# Side-chain changes in a nanobody modelled against ribonuclease P protein component 2

The starting design is a 126-residue nanobody whose three CDR loops all rest on its target, ribonuclease P protein component 2 from a Candidatus Bathyarchaeota archaeon. All structures and outcomes described here are computational predictions, and none has been tested experimentally.

Target sequence: MLSRERRRYIFIRIDCDRAPNERVFRSALLSSFTRLFGEYGASQANIAFIEYNEDMKYAIIRCSHRALPMVRASIVAVTRINGEEAAMHVLLVSGTLKSLRRKMVNILQRGMKGN

Starting nanobody: QVQLQESGGGLVMTGGSLRLSCAVSGRRSALYIMAWFRQAPGKEREFVSGMLSFLPDTYSADSVKDRFTISRDKTKNTVYLQMNSLKPEDTAVYYCAAIEFTEDARAGDPSQYDYWGQGTQVTVSS

The predicted pose of the binder on its target:
Amino acid sequence: MLSRERRRYIFIRIDCDRAPNERVFRSALLSSFTRLFGEYGASQANIAFIEYNEDMKYAIIRCSHRALPMVRASIVAVTRINGEEAAMHVLLVSGTLKSLRRKMVNILQRGMKGN
Amino acid sequence: QVQLQESGGGLVMTGGSLRLSCAVSGRRSALYIMAWFRQAPGKEREFVSGMLSFLPDTYSADSVKDRFTISRDKTKNTVYLQMNSLKPEDTAVYYCAAIEFTEDARAGDPSQYDYWGQGTQVTVSS
Repeated sequence: MLSRERRRYIFIRIDCDRAPNERVFRSALLSSFTRLFGEYGASQANIAFIEYNEDMKYAIIRCSHRALPMVRASIVAVTRINGEEAAMHVLLVSGTLKSLRRKMVNILQRGMKGN
Repeated sequence: QVQLQESGGGLVMTGGSLRLSCAVSGRRSALYIMAWFRQAPGKEREFVSGMLSFLPDTYSADSVKDRFTISRDKTKNTVYLQMNSLKPEDTAVYYCAAIEFTEDARAGDPSQYDYWGQGTQVTVSS
């Protein structure tokens, strides 16, 4: 039962000179996953594209908990997008969007206490 | 190579307003935190206001939190500092700064920032 499986939200930083549009980003990630783990694996990972920001070069995706290691591998395996050098990094992983956003905000605030 | 360039500084009377801009260019990766710092003569750089590059969340030093607002125009890749109700003690060189991703980022610590602009002078006269 896929709806019962725990989900993971993944914050991805994209390092590139010129960011791809969302369609190209999605294709690069899914192609990387399919290359490493096959089309059946891709269909079982339940990858959802939650947010993409071309200007800020980040993405948020969701996958099943079981697929997290494969999704992480597929992300770091991308070395080119549209023929140009690129890298993608997992910055944060969380079980909910709320918790993911809280982790991001907490980093912003940490140095303030040491004022 | 990330480059930051401030503009909008100048001379303003007490109680006045000023808007600083920070143009961001050359970045290869997402900047994690964007911030404004200031440095008065003979003092260390101090944090003024900061924001996450990818969320609307902001944080400002207590001394300015009701008067200064940081914001971003993502269509122009520009960060702003709106300064209202200016006081003589706000006189300083204002710097735009940024951190690329790190797990131990600390927004208020100037030693954590990878990139700095050249600064823009703000002088508040009586």

Residues are numbered sequentially along each chain, without an antibody numbering scheme. CDR1 lies by the target's Asp15, Cys16 and Asp17, the last forming a salt bridge with the nanobody's Arg28. CDR2 covers the target's Phe11 and Tyr58 and a helix bearing Met104, Val105 and Leu108. CDR3 reaches from the target's Arg13 and Leu91 to the loop after that helix. Each variant is made from the best design so far, called the parent, and compared with it.

## 1. Y59D in CDR2

Y59D is predicted to weaken binding. In the parent, the nanobody's Tyr59 lies against the target's Leu108, Gln109 and Met112, whereas the variant cannot be placed with confidence. A short, charged aspartate is probably a poor cover for this largely nonpolar patch. Tyrosine stays.

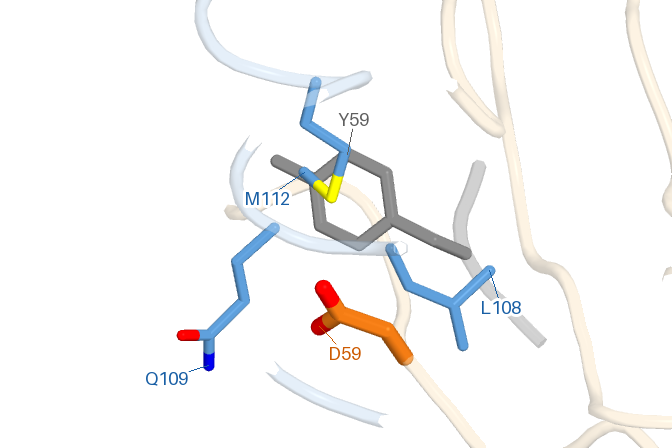
Y59D beside the target's Leu108, Gln109 and Met112, with the old side chain in gray, the new one in orange and target residues in blue. These views use one predicted model apiece and draw its polar contacts as dashes; the text counts only contacts that most of the models share.

## 2. F101K in CDR3

With F101K, computed binding goes down. The nanobody's Phe101 rests on the target's Arg13 and Leu91, and the lysine variant has no reliable placement. Losing a hydrophobic ring and bringing a positive charge near an arginine could both contribute. The change is dropped.

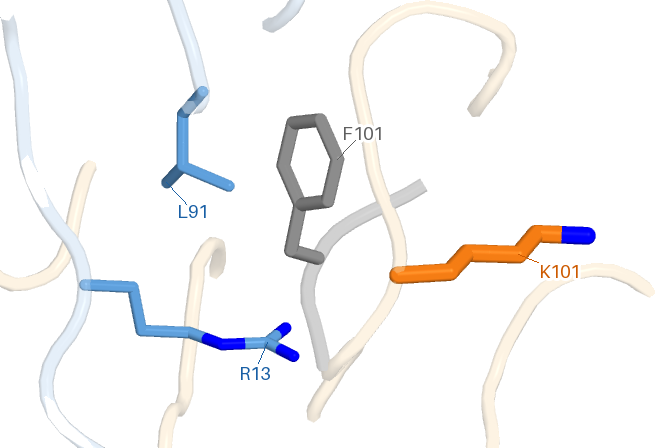
F101K laid onto the parent's pose, near the target's Arg13 and Leu91.

## 3. L55Y in CDR2

The L55Y variant ranks lower than the parent. The nanobody's Leu55 meets Arg101 and Met104 on the target helix. The variant's position is uncertain, so it is only an inference that the larger, rigid ring fits badly here. Leucine is retained.

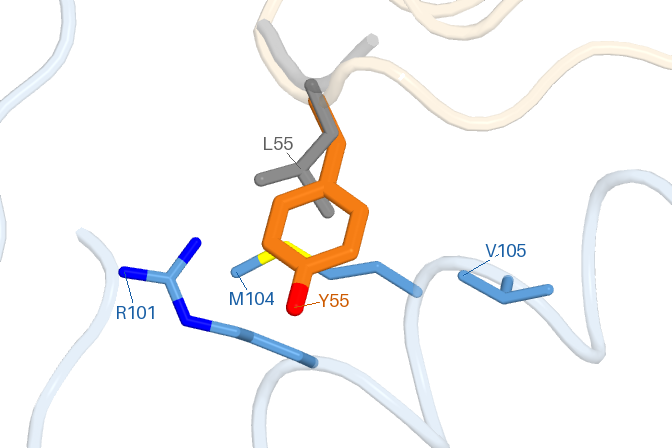
L55Y superimposed on the parent's pose, with the target's Arg101, Met104 and Val105.

## 4. F54L in CDR2

F54L leaves predicted binding about the same. The nanobody's Phe54 contacts two target aromatics, Phe11 and Tyr58. Leucine may preserve enough hydrophobic character to substitute, but the model gives no dependable arrangement in which to check this. The parent is unchanged.

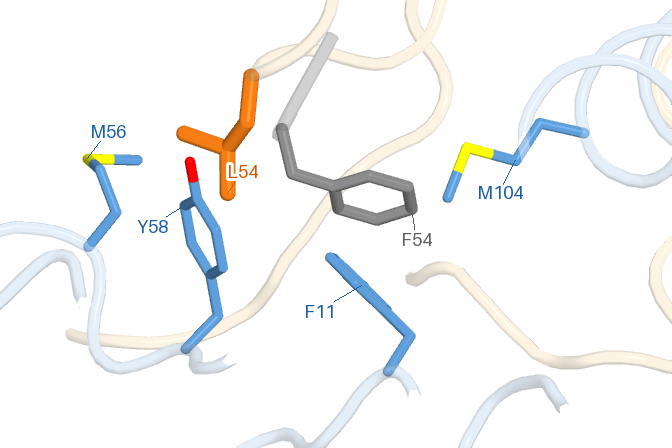
F54L among the target's Phe11, Met56, Tyr58 and Met104.

## 5. A30S in CDR1

A30S is predicted to diminish binding. The nanobody's Ala30 only grazes the target's Arg13, Met56 and Lys57, and the serine variant is not confidently positioned. These sparse contacts do not explain the loss. Alanine remains.

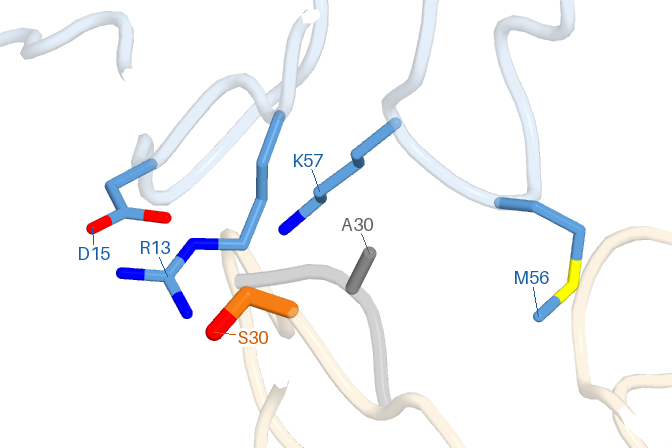
A30S laid onto the parent's pose, near the target's Arg13, Asp15, Met56 and Lys57.

## 6. L31N in CDR1

On making L31N, the modelled interaction gets much stronger. The nanobody's Leu31 has no consistent contact with the target, whereas Asn31 hydrogen-bonds to the target's Arg13 and sits against both that residue and Leu91. An amide can accept a hydrogen bond from arginine, which leucine's side chain cannot.

The nanobody also shifts. Its Leu55 gains the target's Phe11 and Tyr58, and its Phe101 gains Leu92, while its Arg28, Tyr32 and Leu52 lose packing against Cys16, Ile107 and Val105, respectively. The benefit may therefore come from the new seating as well as the new bond. This variant becomes the parent.

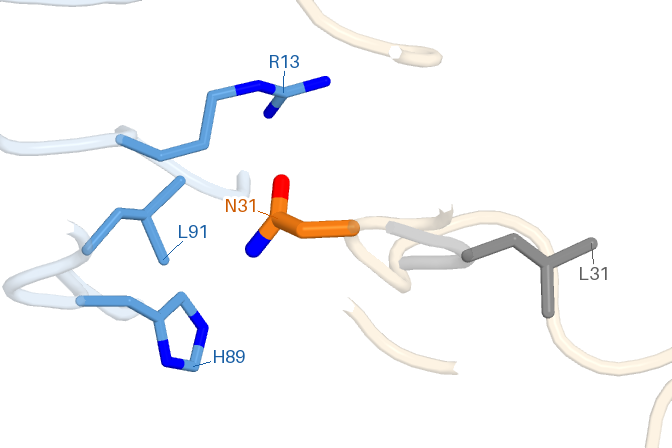
L31N with the target's Arg13, His89 and Leu91, the old nanobody laid onto the new pose.

## 7. F101H in CDR3

F101H is predicted to weaken binding sharply. In the shifted parent, the nanobody's Phe101 lies against the target's Leu91, Leu92 and Ile107, all aliphatic. Histidine keeps a ring, but a smaller and more polar one, and the variant finds no convincing placement. Aromaticity alone seems insufficient, and the change is discarded.

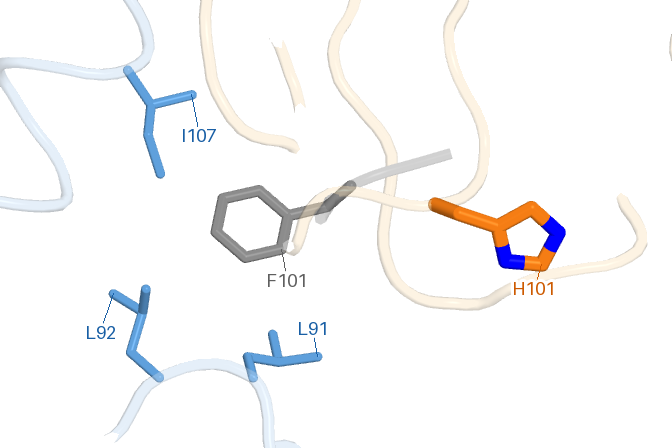
F101H superimposed on the parent's pose, beside the target's Leu91, Leu92 and Ile107.

## 8. F101S in CDR3

Computed binding goes down steeply with F101S. Serine is too short to replace the ring's coverage of the target's Leu91, Leu92 and Ile107, and the complex is again uncertain. Together, the lysine, histidine and serine variants suggest a need for hydrophobic bulk. The nanobody keeps Phe101.

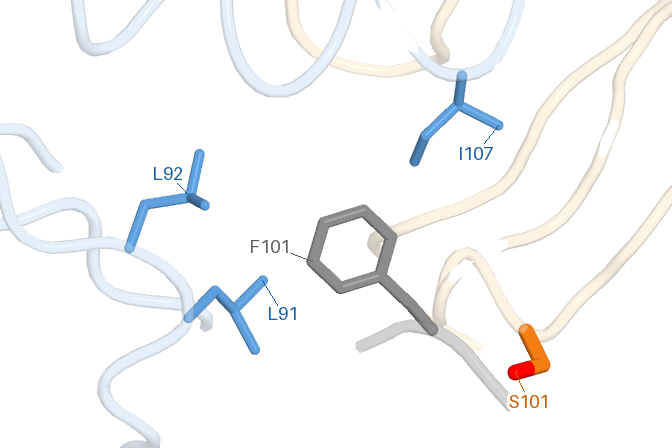
F101S facing the target's Leu91, Leu92 and Ile107.

## 9. L55Q in CDR2

L55Q ranks about level with the parent. The nanobody's Leu55 now touches the target's Phe11, Tyr58 and Met104, and glutamine keeps Phe11 and Met104 while losing Tyr58. Shape may matter more than polarity here, since a flexible amide is tolerated where tyrosine, on an earlier parent, is not. Leucine is carried forward.

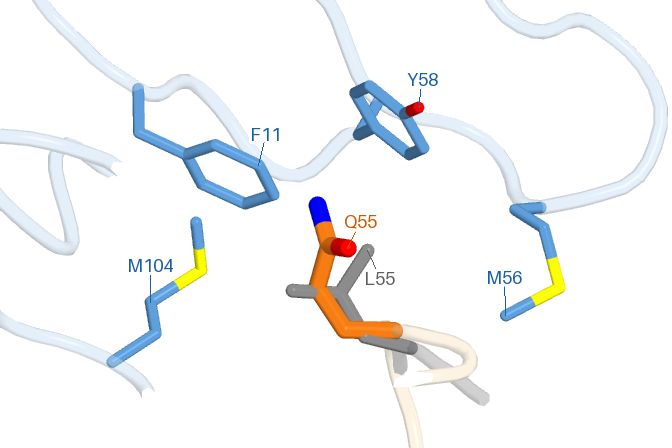
L55Q near the target's Phe11, Met56, Tyr58 and Met104.

## 10. F54W in CDR2

F54W is predicted to boost binding greatly. The nanobody's Phe54, which in this parent contacts the target's Phe11, Arg13 and Leu91, gives way to a tryptophan lying against Phe11, Met56, Tyr58 and Met104. The broad indole plausibly fills this aromatic and methionine-lined site better than phenylalanine or leucine.

CDR1 adjusts too. The nanobody's Asn31 trades its hydrogen bond to the target's Arg13 for one to the Met56 backbone, and Ala30 settles against Met56. Its Ser29 loses a hydrogen bond to Asp15 but gains contact with Arg13. In CDR2, Leu55 leaves the target's Phe11. The variant, now carrying L31N/F54W, becomes the parent.

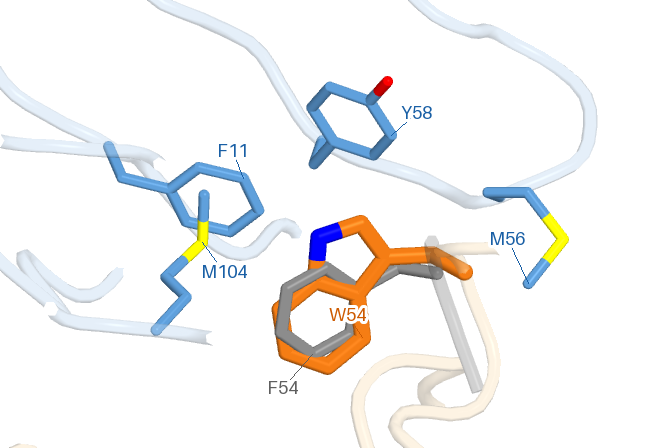
F54W among the target's Phe11, Met56, Tyr58 and Met104, the old nanobody laid onto the new pose.

## 11. L52Q in CDR2

The modelled interaction gets much weaker with L52Q. The nanobody's Leu52 sits on Met104 and Leu108 of the target helix, and the variant cannot be positioned reliably. A likely cause is that the amide gives up contact with water against a surface offering little hydrogen bonding in return. Leucine stays.

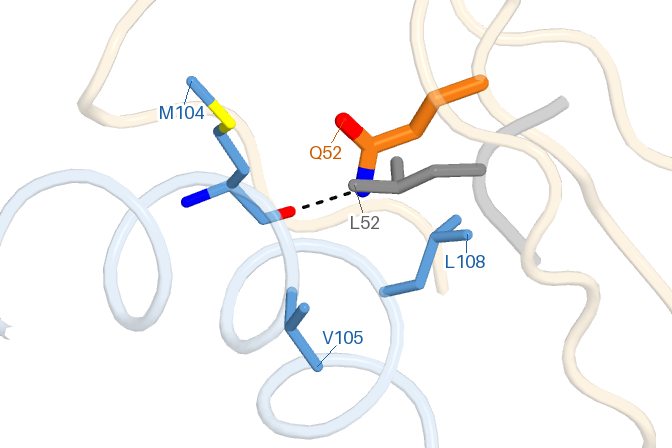
L52Q beside the target's Met104, Val105 and Leu108.

## 12. S29Q in CDR1

S29Q is predicted to strengthen binding. The nanobody's Ser29 contacts only the target's Arg13, while the longer glutamine spans Arg13 and Asp15. Next to it, the nanobody's Arg28 recovers a main-chain hydrogen bond with the target's Cys16. A long, neutral polar side chain appears to suit this charged strand and may steady the loop against it. This variant is the new parent.

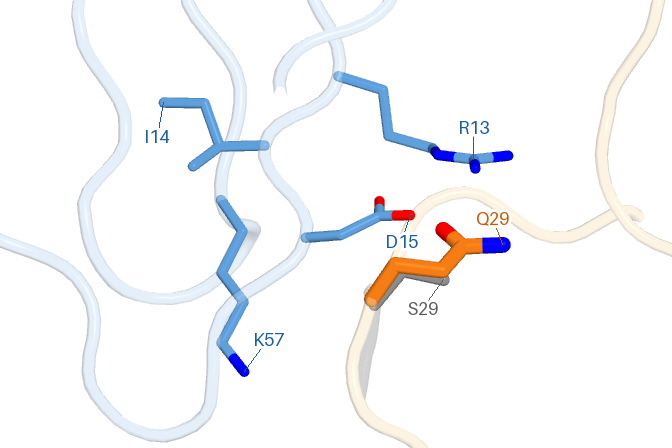
S29Q alongside the target's Arg13, Ile14, Asp15 and Lys57.

## 13. G50L in CDR2

G50L ranks far lower than the parent. The nanobody's Gly50 makes only glancing contact with the target's Leu108, and no trustworthy complex emerges for the variant. Leucine may crowd the interface or disturb the base of CDR2, though the contacts cannot settle this. Glycine is kept.

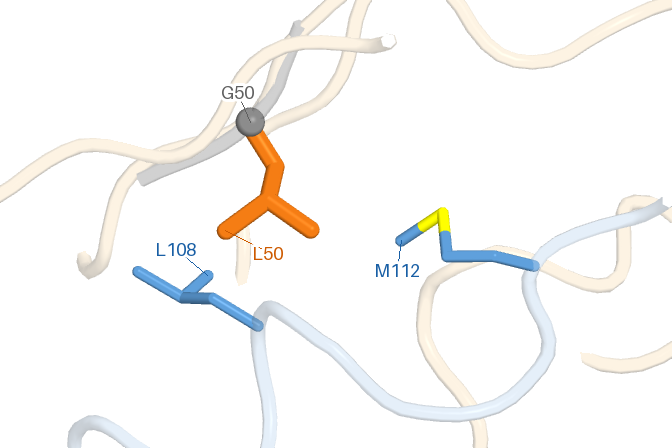
G50L laid onto the parent's pose, near the target's Leu108 and Met112.

## 14. S53Q in CDR2

With S53Q, computed binding goes down. Serine and glutamine alike only brush the target's Met56, so the contact differences lie elsewhere. The nanobody's Asn31 regains its bond to the target's Arg13 and its contact with Leu91, and Trp54 also meets Arg13. However, its Arg28 loses backbone-mediated hydrogen bonds with the target's Cys16, Lys57 and Glu85. Loosening that anchor may outweigh the gains. Serine remains.

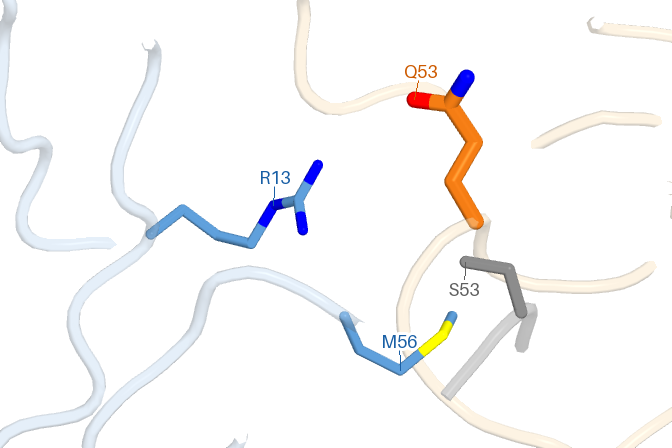
S53Q with the target's Arg13 and Met56.

## 15. Y59Q in CDR2

Y59Q makes little difference to predicted binding. Glutamine preserves the tyrosine's contacts with the target's Leu108 and Met112 and gives up Gln109. Set beside the earlier aspartate variant, this suggests that reach and neutrality matter more than a ring. The parent stands.

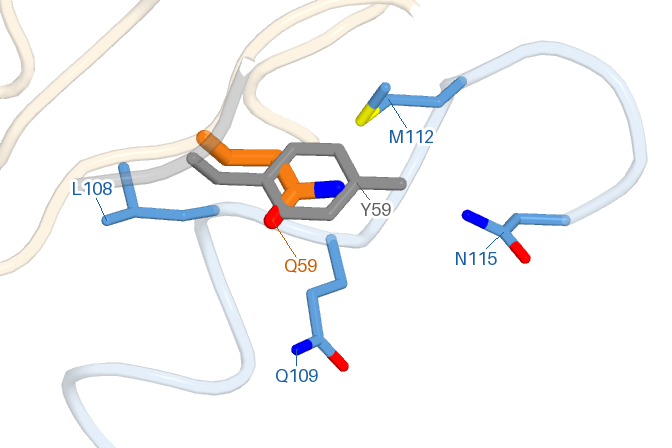
Y59Q near the target's Leu108, Gln109, Met112 and Asn115.

## The resulting design

The best design overall carries S29Q/L31N/F54W. It ranks far higher than the starting nanobody, and its interface is predicted with confidence.

Final nanobody: QVQLQESGGGLVMTGGSLRLSCAVSGRRQANYIMAWFRQAPGKEREFVSGMLSWLPDTYSADSVKDRFTISRDKTKNTVYLQMNSLKPEDTAVYYCAAIEFTEDARAGDPSQYDYWGQGTQVTVSS

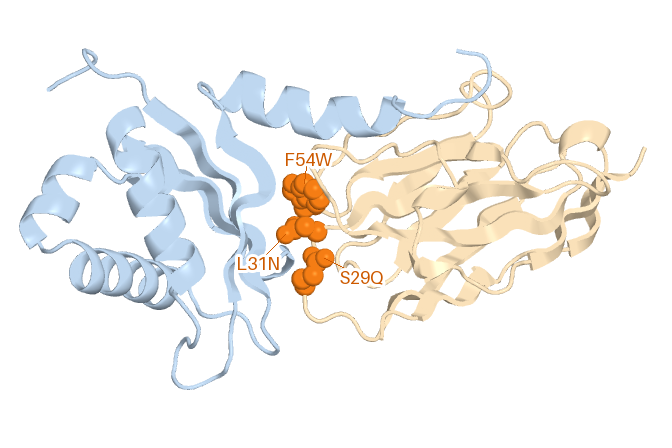
The final complex, with the target in pale blue, the nanobody in pale orange and the side chains that differ from the start as orange spheres.

## What the predictions favor against this target

The predictions favor a hydrophobic core built from the nanobody's Trp54, Leu52 and Phe101. Position 54 does best with a large aromatic among the target's Phe11, Met56, Tyr58 and Met104. Position 52 suits a nonpolar side chain over Met104 and Leu108, and position 101 a hydrophobic ring against Leu91, Leu92 and Ile107.

Beside this core, neutral amides are favored at nanobody positions 29 and 31, near the target's Arg13. The nanobody's Arg28 anchors CDR1 through backbone hydrogen bonds and a salt bridge to Asp17. Its Asp57 and Glu100 pair with the target's Arg101 and Arg13, and the CDR3 backbone bonds to Arg110, although no variant alters these anchoring residues.

Nanobody positions 55 and 59 tolerate glutamine without a predicted gain. The changes to avoid are polar or charged residues at 52 and 101, tyrosine at 55 and aspartate at 59. Enlarging Ala30, Gly50 or Ser53 is also disfavored in each case tried, so a small residue with little target contact does not necessarily mark space to fill.